Interviewer: The target is the capsular polysaccharide assembling protein CapF, in a sequence covering its C-terminal domain. Everything said here about structure or binding is computed; none of it has been measured.
Target sequence: MDFKKIQPEYTDDRGKIVDILERVETDCVTLITSKKGARRGDHYHKKSLQYLYVLSGRLQLLTQMSGEKTLQTTIESGHMVSTPPWESHAFIAIDDSTMIVLTRGPRGGSTYEDDTYRLSEPLSIQTSEVGGSEGIGEVNE
Starting binder, the first baseline: GREERIARLQRRLQERLAAANEEEIEEAAEGVPPEDREGFRQRMRRERRERMMRGEYSEEEQRQFDAIDAFRAALEGGDLAEAERIAYQ

Predicted complex (target, then binder):
Amino acid sequence: MDFKKIQPEYTDDRGKIVDILERVETDCVTLITSKKGARRGDHYHKKSLQYLYVLSGRLQLLTQMSGEKTLQTTIESGHMVSTPPWESHAFIAIDDSTMIVLTRGPRGGSTYEDDTYRLSEPLSIQTSEVGGSEGIGEVNE
Amino acid sequence: GREERIARLQRRLQERLAAANEEEIEEAAEGVPPEDREGFRQRMRRERRERMMRGEYSEEEQRQFDAIDAFRAALEGGDLAEAERIAYQ
């Protein structure tokens, strides 16, 4: 998986201005709050792709592209992650967290659920397979 | 149980697809100087991901997605024998 740390465009004594995404077509913008320990996902989409931006908190993100190893990374406030079609994903709140999710493709109500393919079991990491992403915050051995 | 069998078949399918992908990457990396091979493998995986964000899939990727679709359809139709055939193909 790839993630980016998004930097502010402007910072002054009033605060910061951050351009999270530019020139991206989006069909739905979703706010997700998760209490510490909450797990969401364990699915993939065939048509939808998503951009996730962490507003606050930390989450563990697991991803598995078809025919690849399951990867795990920690994401936190200011990080942007994308999940293409056919990439299975799950996220677990390490602490109380808030994310903005932008979805392109089938969205809202039954249309999103019709493009959601739940896994037979939750994503998991074998103990010898941690890390593989090149993003900031990756745990490498 | 049935749920446990389905989970095993799903894992088997993923293992089959992973082995094929690893073989392709390793074969491509053999044409690269040894000190550059890990960087090359990582670049290949990143480029695949970027293509998928653009909706661009290789012929092999399409075959893998077709296999996943066929596997899920077999499960939905209650045809565990067909799901197993696909997983062990």
């Amino acid at each position: 998986m790839d993630f980016k740390k998004i930097q502010p465009e402007y910072t002054d004594d009033r605060g910061k201005i951050v351009d999270i995404l530019e020139r991206v077509e989006t069909d739905c913008v979703t706010l997700i709050t998760s209490k510490k320990g909450a797990r969401r996902g364990d699915h993939y989409h065939k048509k939808s792709l998503q951009y996730l931006y962490v507003l606050s908190g930390r989450l563990q993100l697991l991803t598995q592209m078809s025919g690849e190893k399951t990867l795990q990374t920690t994401i936190e406030s200011g990080h942007m992650v994308s999940t293409p079609p056919w990439e299975s994903h799950a996220f677990i709140a390490i602490d109380d967290s808030t994310m903005i999710v932008l979805t392109r493709g089938p969205r809202g109500g039954s249309t999103y659920e019709d493009d959601t393919y739940r896994l037979s079991e939750p994503l998991s990491i074998q103990t010898s397979e941690v890390g593989g992403s090149e993003g900031i915050g990756e745990v490498n051995e | 149980g049935r749920e446990e069998r389905i989970a095993r078949l799903q894992r088997r399918l993923q293992e089959r697809l992973a082995a094929a992908n690893e073989e392709e990457i390793e074969e491509a990396a053999e044409g690269v100087p040894p000190e550059d091979r890990e960087g090359f493998r990582q670049r290949m995986r990143r480029e695949r991901r970027e293509r998928m964000m653009r909706g661009e899939y290789s012929e092999e990727e399409q075959r893998q997605f077709d296999a996943i679709d066929a596997f899920r359809a077999a499960l939905e139709g209650g045809d565990l024998a067909e799901a197993e055939r696909i997983a062990y193909q």
Can the design with R49Q, Q64L, D69S and R72M out-bind the baseline?

Designer: No, it is predicted to fall far short, so the baseline stays. In the baseline, Arg49 on helix 2 pairs with the target's Glu87, hydrogen-bonds to the backbone of Ser82 and lies against Met1 and Pro84. On helix 3, Asp69 pairs with the target's Lys46, Arg72 reaches Tyr117 and the backbone of Arg118, and Gln64 only grazes Ser66. With the substitutions, the model settles on no reliable placement, so there are no new contacts to read. A likely reason is the loss of charge: Gln49 and Ser69 cannot form salt bridges.

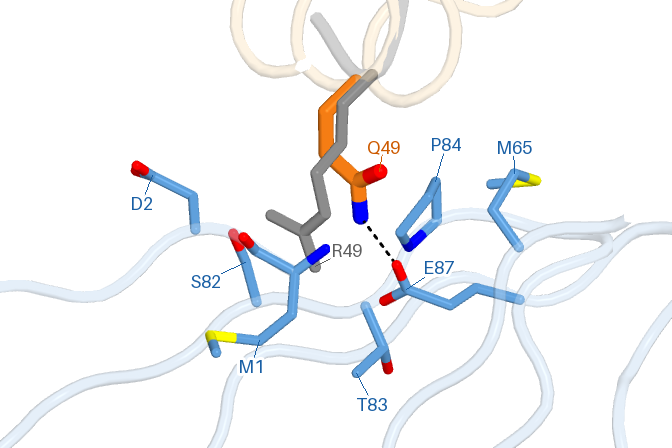
Close-up of R49Q, with the old side chain in gray, the new one in orange and target residues Met1, Asp2, Met65, Ser82, Thr83, Pro84 and Glu87 in blue. In every panel, a dashed line is a polar contact in that particular model; the text follows the consensus of the predictions, so the two can differ.

Interviewer: After I6A, Q10E, E22Q and I68M, does the binder bind the target more or less avidly?

Designer: More avidly, by prediction, and this design becomes the baseline. On helix 1, Gln10 rests on the target's Ser120; Glu10 keeps that contact and adds hydrogen bonds to Ser120 and its backbone. On helix 3, Ile68 touches Trp86, while Met68 also covers Tyr44 and Ser66. Position 6 brushes Ser120 either way, and position 22 has no steady contact. The gain probably comes from the added polar contacts and Met68's broader reach, though the substitutions arrive together.

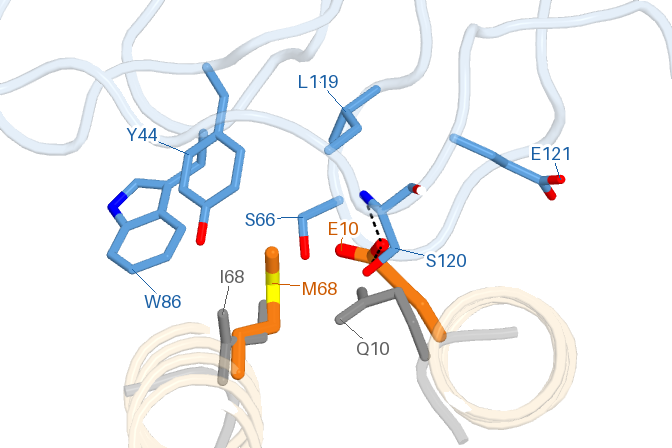
Close-up of I68M and Q10E beside target residues Tyr44, Ser66, Trp86, Leu119, Ser120 and Glu121.

Interviewer: After A18S and M52A, how well does this binder bind?

Designer: Probably less well than before, so the baseline is unchanged. Ala18, on helix 1, sits against the target's Gly67 and Glu68; Ser18 keeps only Gly67. Met52, on helix 2, covers Met65 and Trp86; Ala52 touches Pro84 instead. Arg48 also loses its hydrogen bond to the backbone of Ser66. The smaller Ala52 probably buries less greasy surface, but the two substitutions can't be separated here.

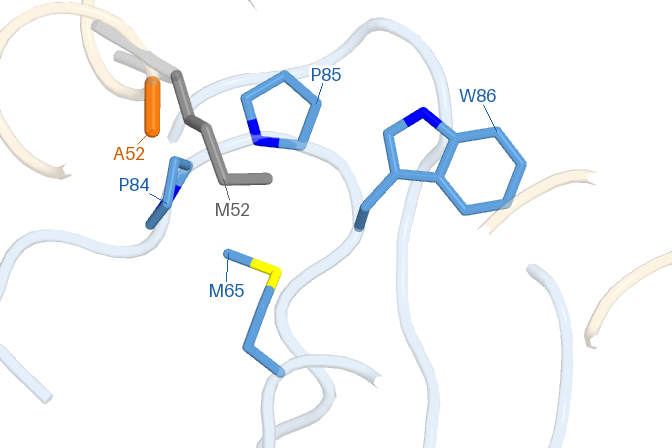
Close-up of M52A beside target residues Met65, Pro84, Pro85 and Trp86.

Interviewer: Where does the G1S and A18L design stand relative to the baseline in terms of binding the target?

Designer: Ahead of it, by prediction, and it is carried forward as the new baseline. Leu18 keeps Ala18's contacts with the target's Gly67 and Glu68 and adds Lys69. Residue 1, in the loop before helix 1, has no steady contact as glycine or serine. The larger hydrophobic side chain at position 18 is therefore the likelier source of the gain, though neither substitution is tested alone.

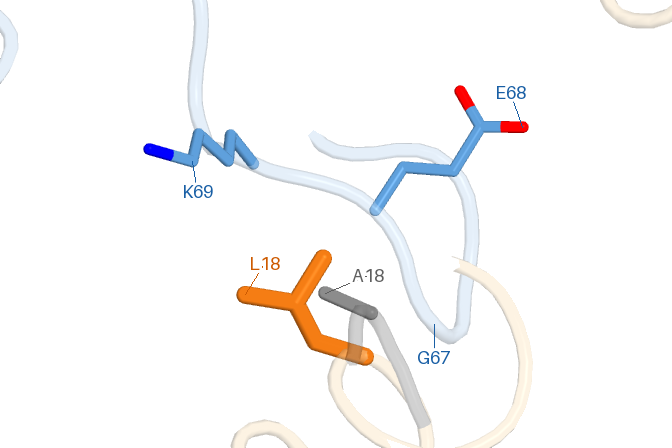
Close-up of A18L beside target residues Gly67, Glu68 and Lys69.

Interviewer: Can the design with N21Q, M53L, F65M and M68E out-bind the baseline?

Designer: No, it is expected to fall far short, and the baseline stays. Asn21 on helix 1 hydrogen-bonds to the backbone of the target's Gly67. Met53 on helix 2 nestles among Leu49, Tyr51, Ser82 and Pro84. On helix 3, Phe65 covers Trp86, and Met68 covers Tyr44, Ser66 and Trp86. The altered binder has no dependable modelled position, so the fate of each contact is unknown. M68E is a plausible culprit, since it puts a charge where a greasy side chain meets aromatic rings.

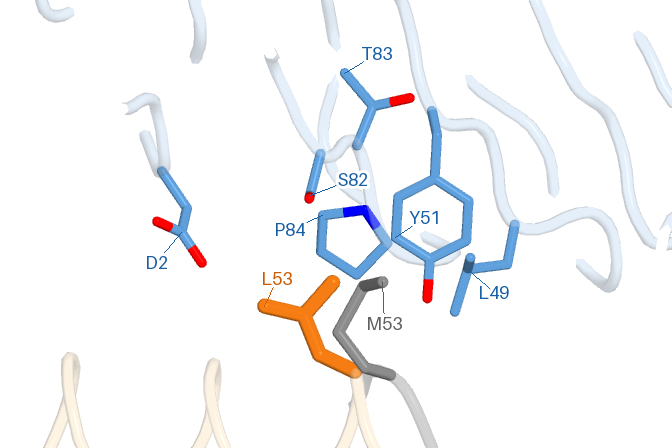
Close-up of M53L beside target residues Asp2, Leu49, Tyr51, Ser82, Thr83 and Pro84.

Interviewer: After E10I and R11S, does the binder bind the target more or less avidly?

Designer: Less avidly, the prediction says, so the baseline holds. Both positions are on helix 1. Glu10 hydrogen-bonds to the target's Ser120 and its backbone; Ile10 can't replace those bonds and leans on Glu121 instead. Arg11 forms a salt bridge with Glu121, whereas Ser11 makes no steady contact. The loss of polar and charged partners fits the result, without showing which position matters more.

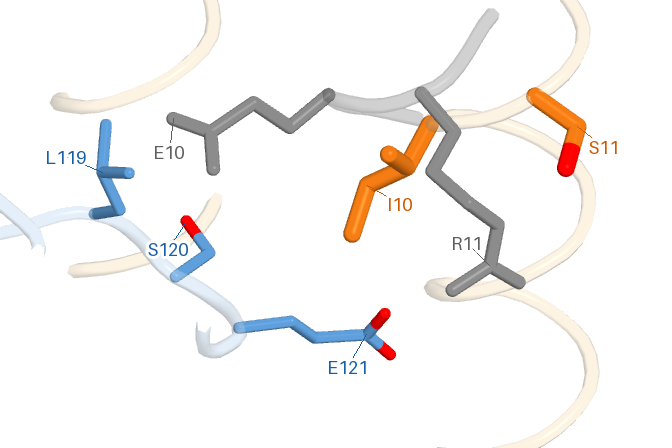
Close-up of E10I and R11S beside target residues Leu119, Ser120 and Glu121.

Interviewer: After L18V and N21R, how well does this binder bind?

Designer: Probably about as well as before, so the baseline is kept. On helix 1, Val18 still covers the target's Gly67 and Glu68 but loses Leu18's touch on Lys69. Arg21 lies against Gly67, where Asn21 hydrogen-bonds to its backbone. Valine is smaller but still hydrophobic, which may be why position 18 tolerates it; a small loss there could also be offset at position 21.

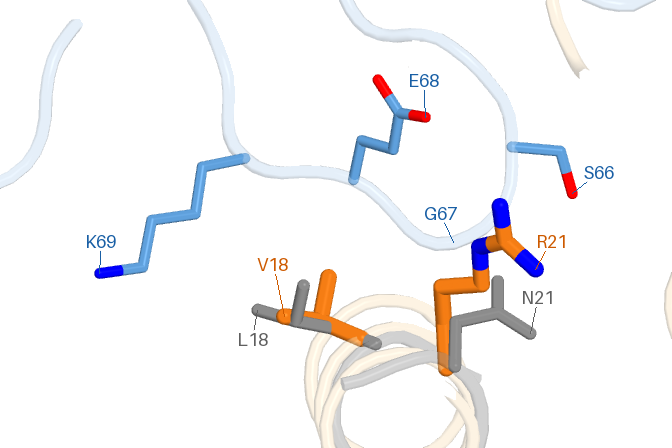
Close-up of L18V and N21R beside target residues Ser66, Gly67, Glu68 and Lys69.

Interviewer: Where does the A20P and N21Y design stand relative to the baseline?

Designer: Behind it, by prediction, and the baseline remains. Residue 20, on helix 1, has no steady target contact as alanine or proline. Next to it, Tyr21 gives up Asn21's hydrogen bond to the backbone of Gly67 but covers both Gly67 and Glu68. Nearby, Gln14 loses its own hydrogen bond to Gly67's backbone. Proline fits poorly inside a helix, so Pro20 may be the problem, but this design can't prove it.

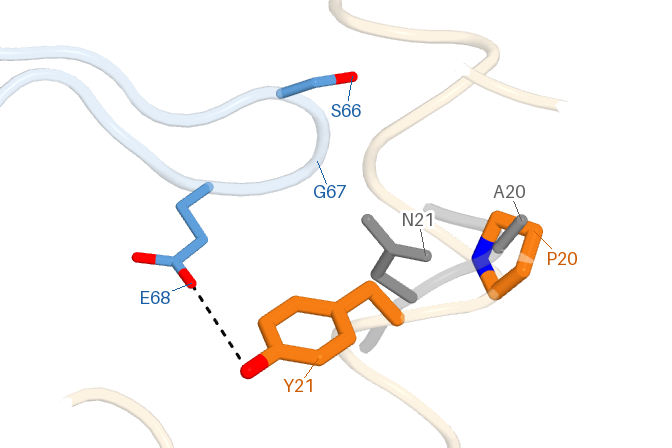
Close-up of N21Y and A20P beside target residues Ser66, Gly67 and Glu68.

Interviewer: Can the design with Q14H and M52A out-bind the baseline?

Designer: No, the two are predicted to tie, so the baseline stays. Gln14, on helix 1, hydrogen-bonds to the backbone of the target's Gly67; His14 bonds instead to Gln64 and to the backbone of Glu68. On helix 2, Met52 spans Met65, Pro84 and Trp86, and Ala52 keeps only Pro84. The new polar contacts may make up for the lost hydrophobic ones.

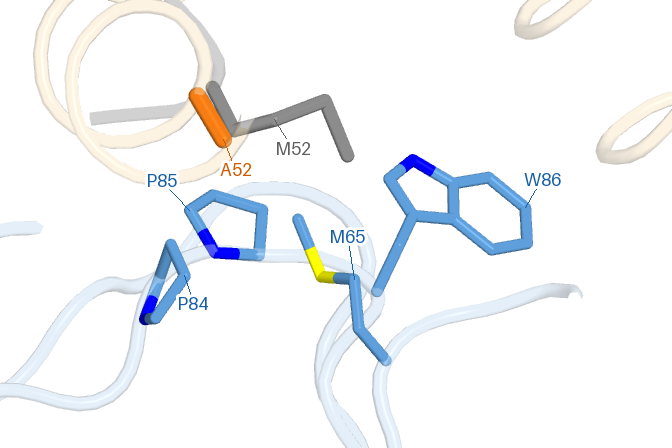
Close-up of M52A beside target residues Met65, Pro84, Pro85 and Trp86, in the design that also carries Q14H.

Interviewer: After A6P, Q42N, F65Y and M68F, does the binder bind the target more or less avidly?

Designer: Far less avidly, it is predicted, and the baseline is unchanged. On helix 3, Tyr65 keeps Phe65's contact with the target's Trp86 and adds Ser66. Phe68 stays on Tyr44 but loses Met68's contacts with Ser66 and Trp86, and Arg72 no longer lies against Tyr117. On helix 1, position 6 still grazes Ser120; on helix 2, position 42 touches nothing steadily. These changes look too modest for so large a drop, and a proline within helix 1 may add to it.

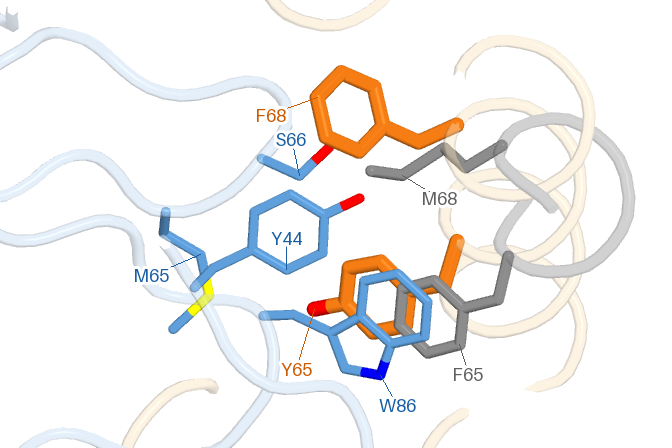
Close-up of M68F and F65Y beside target residues Tyr44, Met65, Ser66 and Trp86.

Interviewer: After R11E and E50K, how well does this binder bind?

Designer: Probably far less well than before, so the baseline stays. Arg11, on helix 1, pairs with the target's Glu121; Glu11 has no steady contact. Neighboring Glu10 also stops resting on Ser120, while position 50, on helix 2, is without a steady contact before and after. The likely reason is charge: Glu11 would repel Glu121 where arginine attracts it.

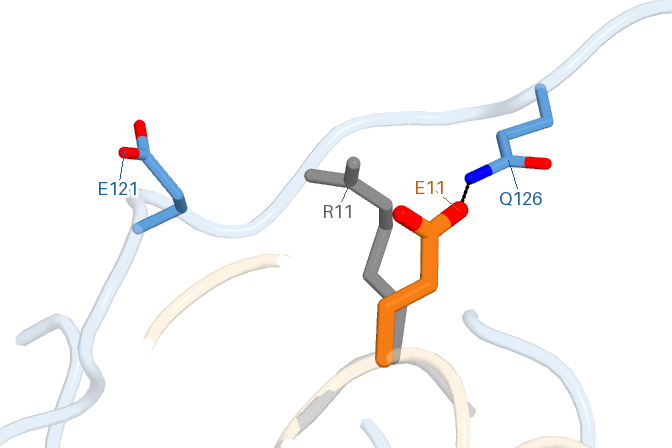
Close-up of R11E beside target residues Glu121 and Gln126.

Interviewer: Where does the E24M and M52A design stand relative to the baseline?

Designer: Level with it, by prediction, so nothing is carried forward. Position 24, on helix 1, has no steady target contact with either side chain. On helix 2, Ala52 again keeps Pro84 and gives up Met65 and Trp86. Elsewhere, Asn21 gains contact with Gly67 and Arg48 with Met65, which may offset the loss.

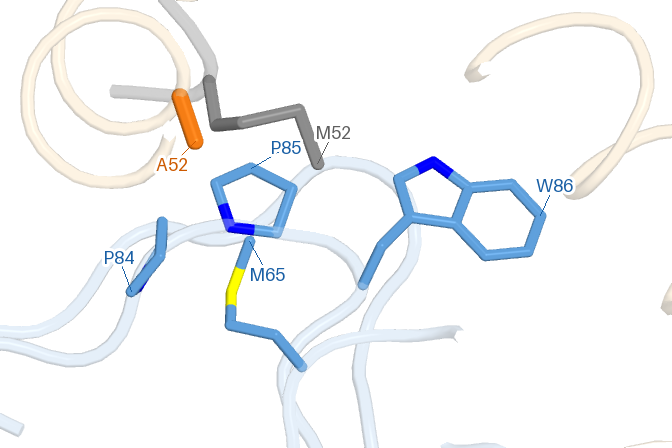
Close-up of M52A beside target residues Met65, Pro84, Pro85 and Trp86, in the design that also carries E24M.

Interviewer: Can the design with N21Y and E61D out-bind the baseline?

Designer: Yes, by prediction it can, and it becomes the new baseline. On helix 1, Tyr21 trades Asn21's hydrogen bond to the backbone of Gly67 for broader cover of the target's Gly67 and Glu68. Around it, the binder's Arg45 comes to rest on Glu68, and Gln64 hydrogen-bonds to Ser66 and to the backbone of Gly67. Position 61, on helix 3, has no steady contact before or after. Tyrosine's larger surface probably helps, and its earlier appearance beside Pro20 makes that proline look more suspect, though E61D is still not ruled out.

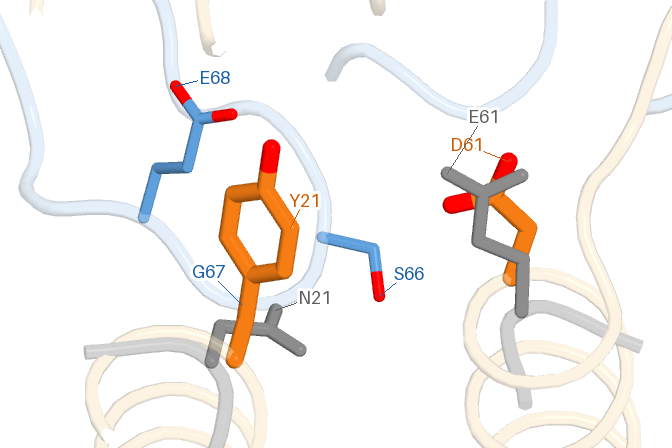
Close-up of N21Y and E61D beside target residues Ser66, Gly67 and Glu68.

Interviewer: After E15K, R48Y, F65V and M68L, does the binder bind the target more or less avidly?

Designer: Far less avidly, it is predicted, so the baseline stays. The whole binder shifts in the model. On helix 2, Arg48 pairs with the target's Glu68 and hydrogen-bonds to the backbone of Ser66; Tyr48 has no steady contact. On helix 3, Val65 loses Ser66 and Leu68 loses Tyr44, though both still touch Trp86. Lys15, on helix 1, gains Gly67. Losing Arg48's charge is a likely contributor, but the shift blurs any single cause.

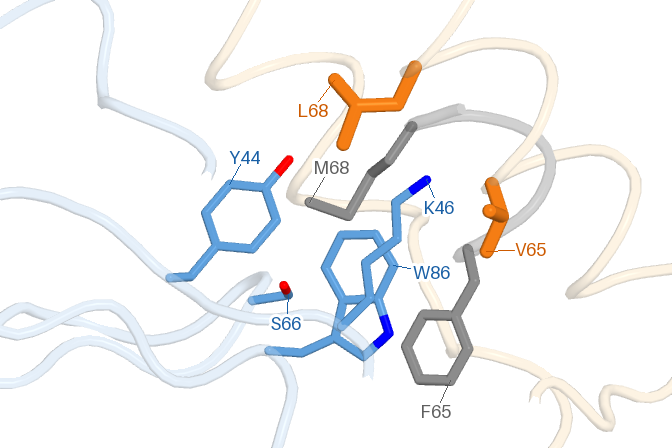
Close-up of M68L and F65V beside target residues Tyr44, Lys46, Ser66 and Trp86.

Interviewer: After A7G, L17E, Y21F and F65L, how well does this binder bind?

Designer: Probably far less well than before, and the baseline is kept. On helix 1, Gly7 only grazes Ser120 and Glu121, which Ala7 covers. Glu17 gains a hydrogen bond to Ser66, and Phe21 matches Tyr21's contacts with Gly67 and Glu68. On helix 3, Leu65 keeps Trp86 but loses Ser66. The contacts don't explain so large a drop; glycine's flexibility within a helix is one possible factor.

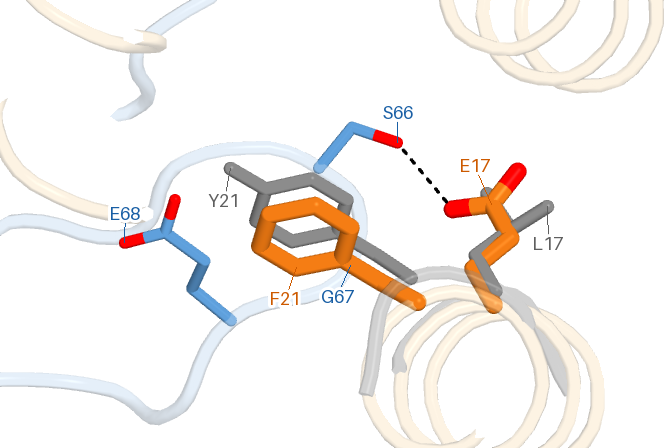
Close-up of Y21F and L17E beside target residues Ser66, Gly67 and Glu68.

Interviewer: Where does the M53L and F65P design stand relative to the baseline?

Designer: Far behind it, by prediction, so the baseline remains. Met53 on helix 2 fills the space by the target's Leu49, Tyr51, Ser82 and Pro84, and Phe65 on helix 3 covers Ser66 and Trp86. No trustworthy arrangement emerges for the variant. Pro65 is the likelier cause, as it removes an aromatic ring and strains a helix, but Leu53 can't be cleared.

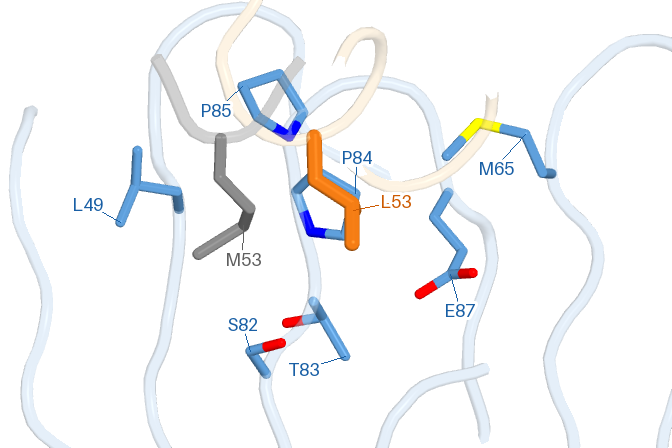
Close-up of M53L, with the variant laid onto the earlier design's pose, beside target residues Leu49, Met65, Ser82, Thr83, Pro84, Pro85 and Glu87.

Interviewer: Can the design with A7F and R48F out-bind the baseline?

Designer: No, it is predicted to fall far short, and the baseline stays. Ala7, on helix 1, fits against the target's Ser120 and Glu121, while Arg48, on helix 2, pairs with Glu68 and hydrogen-bonds to the backbone of Ser66. The model is unsure where the variant sits, so its contacts can't be compared. Phe48 cannot form the salt bridge, and that is a plausible reason; bulky Phe7 may also matter.

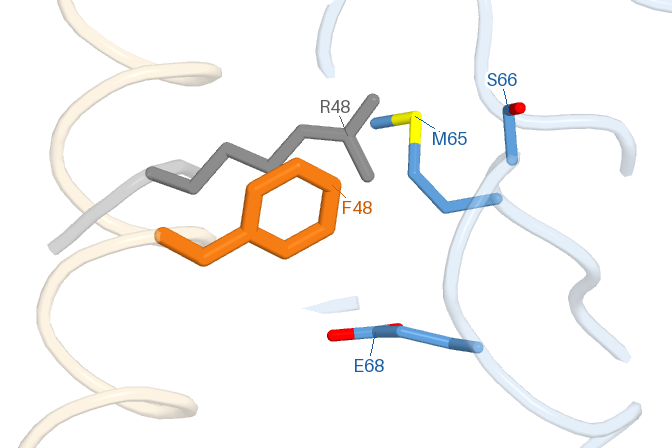
Close-up of R48F beside target residues Met65, Ser66 and Glu68.

Interviewer: After E4D, E10K, R48E and F65R, does the binder bind the target more or less avidly?

Designer: Far less avidly, by prediction, so the baseline stands. Glu10 on helix 1 hydrogen-bonds to the target's Ser120 and its backbone, Arg48 on helix 2 pairs with Glu68, and Phe65 on helix 3 covers Ser66 and Trp86. Residue 4 has no steady contact. The model can't place the new version with any confidence. Glu48 would probably repel Glu68, but the other substitutions could share the blame.

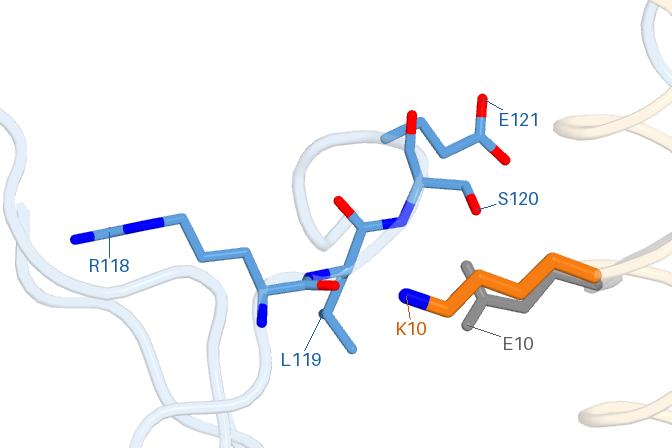
Close-up of E10K, with the variant laid onto the earlier design's pose, beside target residues Arg118, Leu119, Ser120 and Glu121.

Interviewer: Which design ends up as the overall best?

Designer: The one that brings in N21Y and E61D, on top of the substitutions carried forward before it. It is predicted to bind far better than the starting binder.
Final sequence: SREERAARLERRLQERLLAAYQEEIEEAAEGVPPEDREGFRQRMRRERRERMMRGEYSEEDQRQFDAMDAFRAALEGGDLAEAERIAYQ

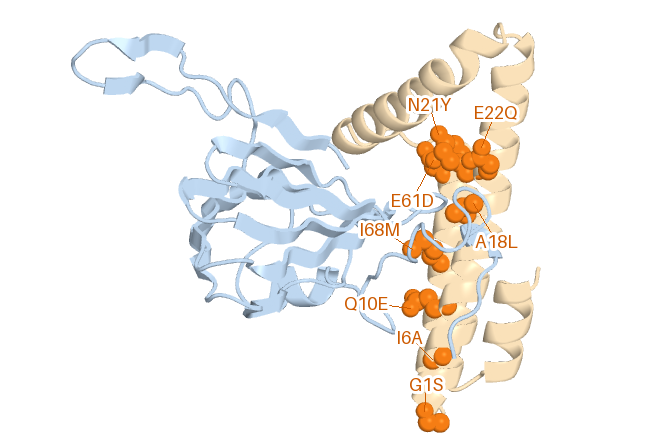
The whole final complex, with the target in pale blue, the binder in pale orange and the side chains that differ from the start as orange spheres.

Interviewer: What does this target want from a binder?

Designer: The predictions favor three helices with different jobs. On helix 1, they favor a small Ala7 and a hydrogen-bonding Glu10 by the target's Ser120, and a positive Arg11 facing Glu121. Further along, a hydrophobic side chain at 18 suits Gly67 and Glu68: leucine appears in a gain, and valine in a tie. Tyrosine at 21 covers the same patch and looks good when no proline sits beside it.

On helix 2, they favor arginine at 48 and 49, facing Glu68 and Glu87. Every design that replaces either one is predicted to do far worse, always with other substitutions present. Met53 fills the greasy pocket around Leu49, Tyr51 and Pro84, and leucine there appears only in failing company. Met52 is more forgiving: alanine ties twice and loses once, alongside A18S.

On helix 3, Phe65 and Met68 cover Trp86, with Met68 also reaching Tyr44. Asp69 answers Lys46, and Arg72 reaches Tyr44, Tyr117 and the backbone of Arg118. Those last two are changed only together, so their separate worth is unknown.

What to avoid, as far as the predictions go, is a negative side chain facing Glu121 or Glu68, a charge in the greasy patch around Trp86, and proline inside a helix. Each warning comes from designs with several substitutions, so each is a strong hint rather than a proven rule.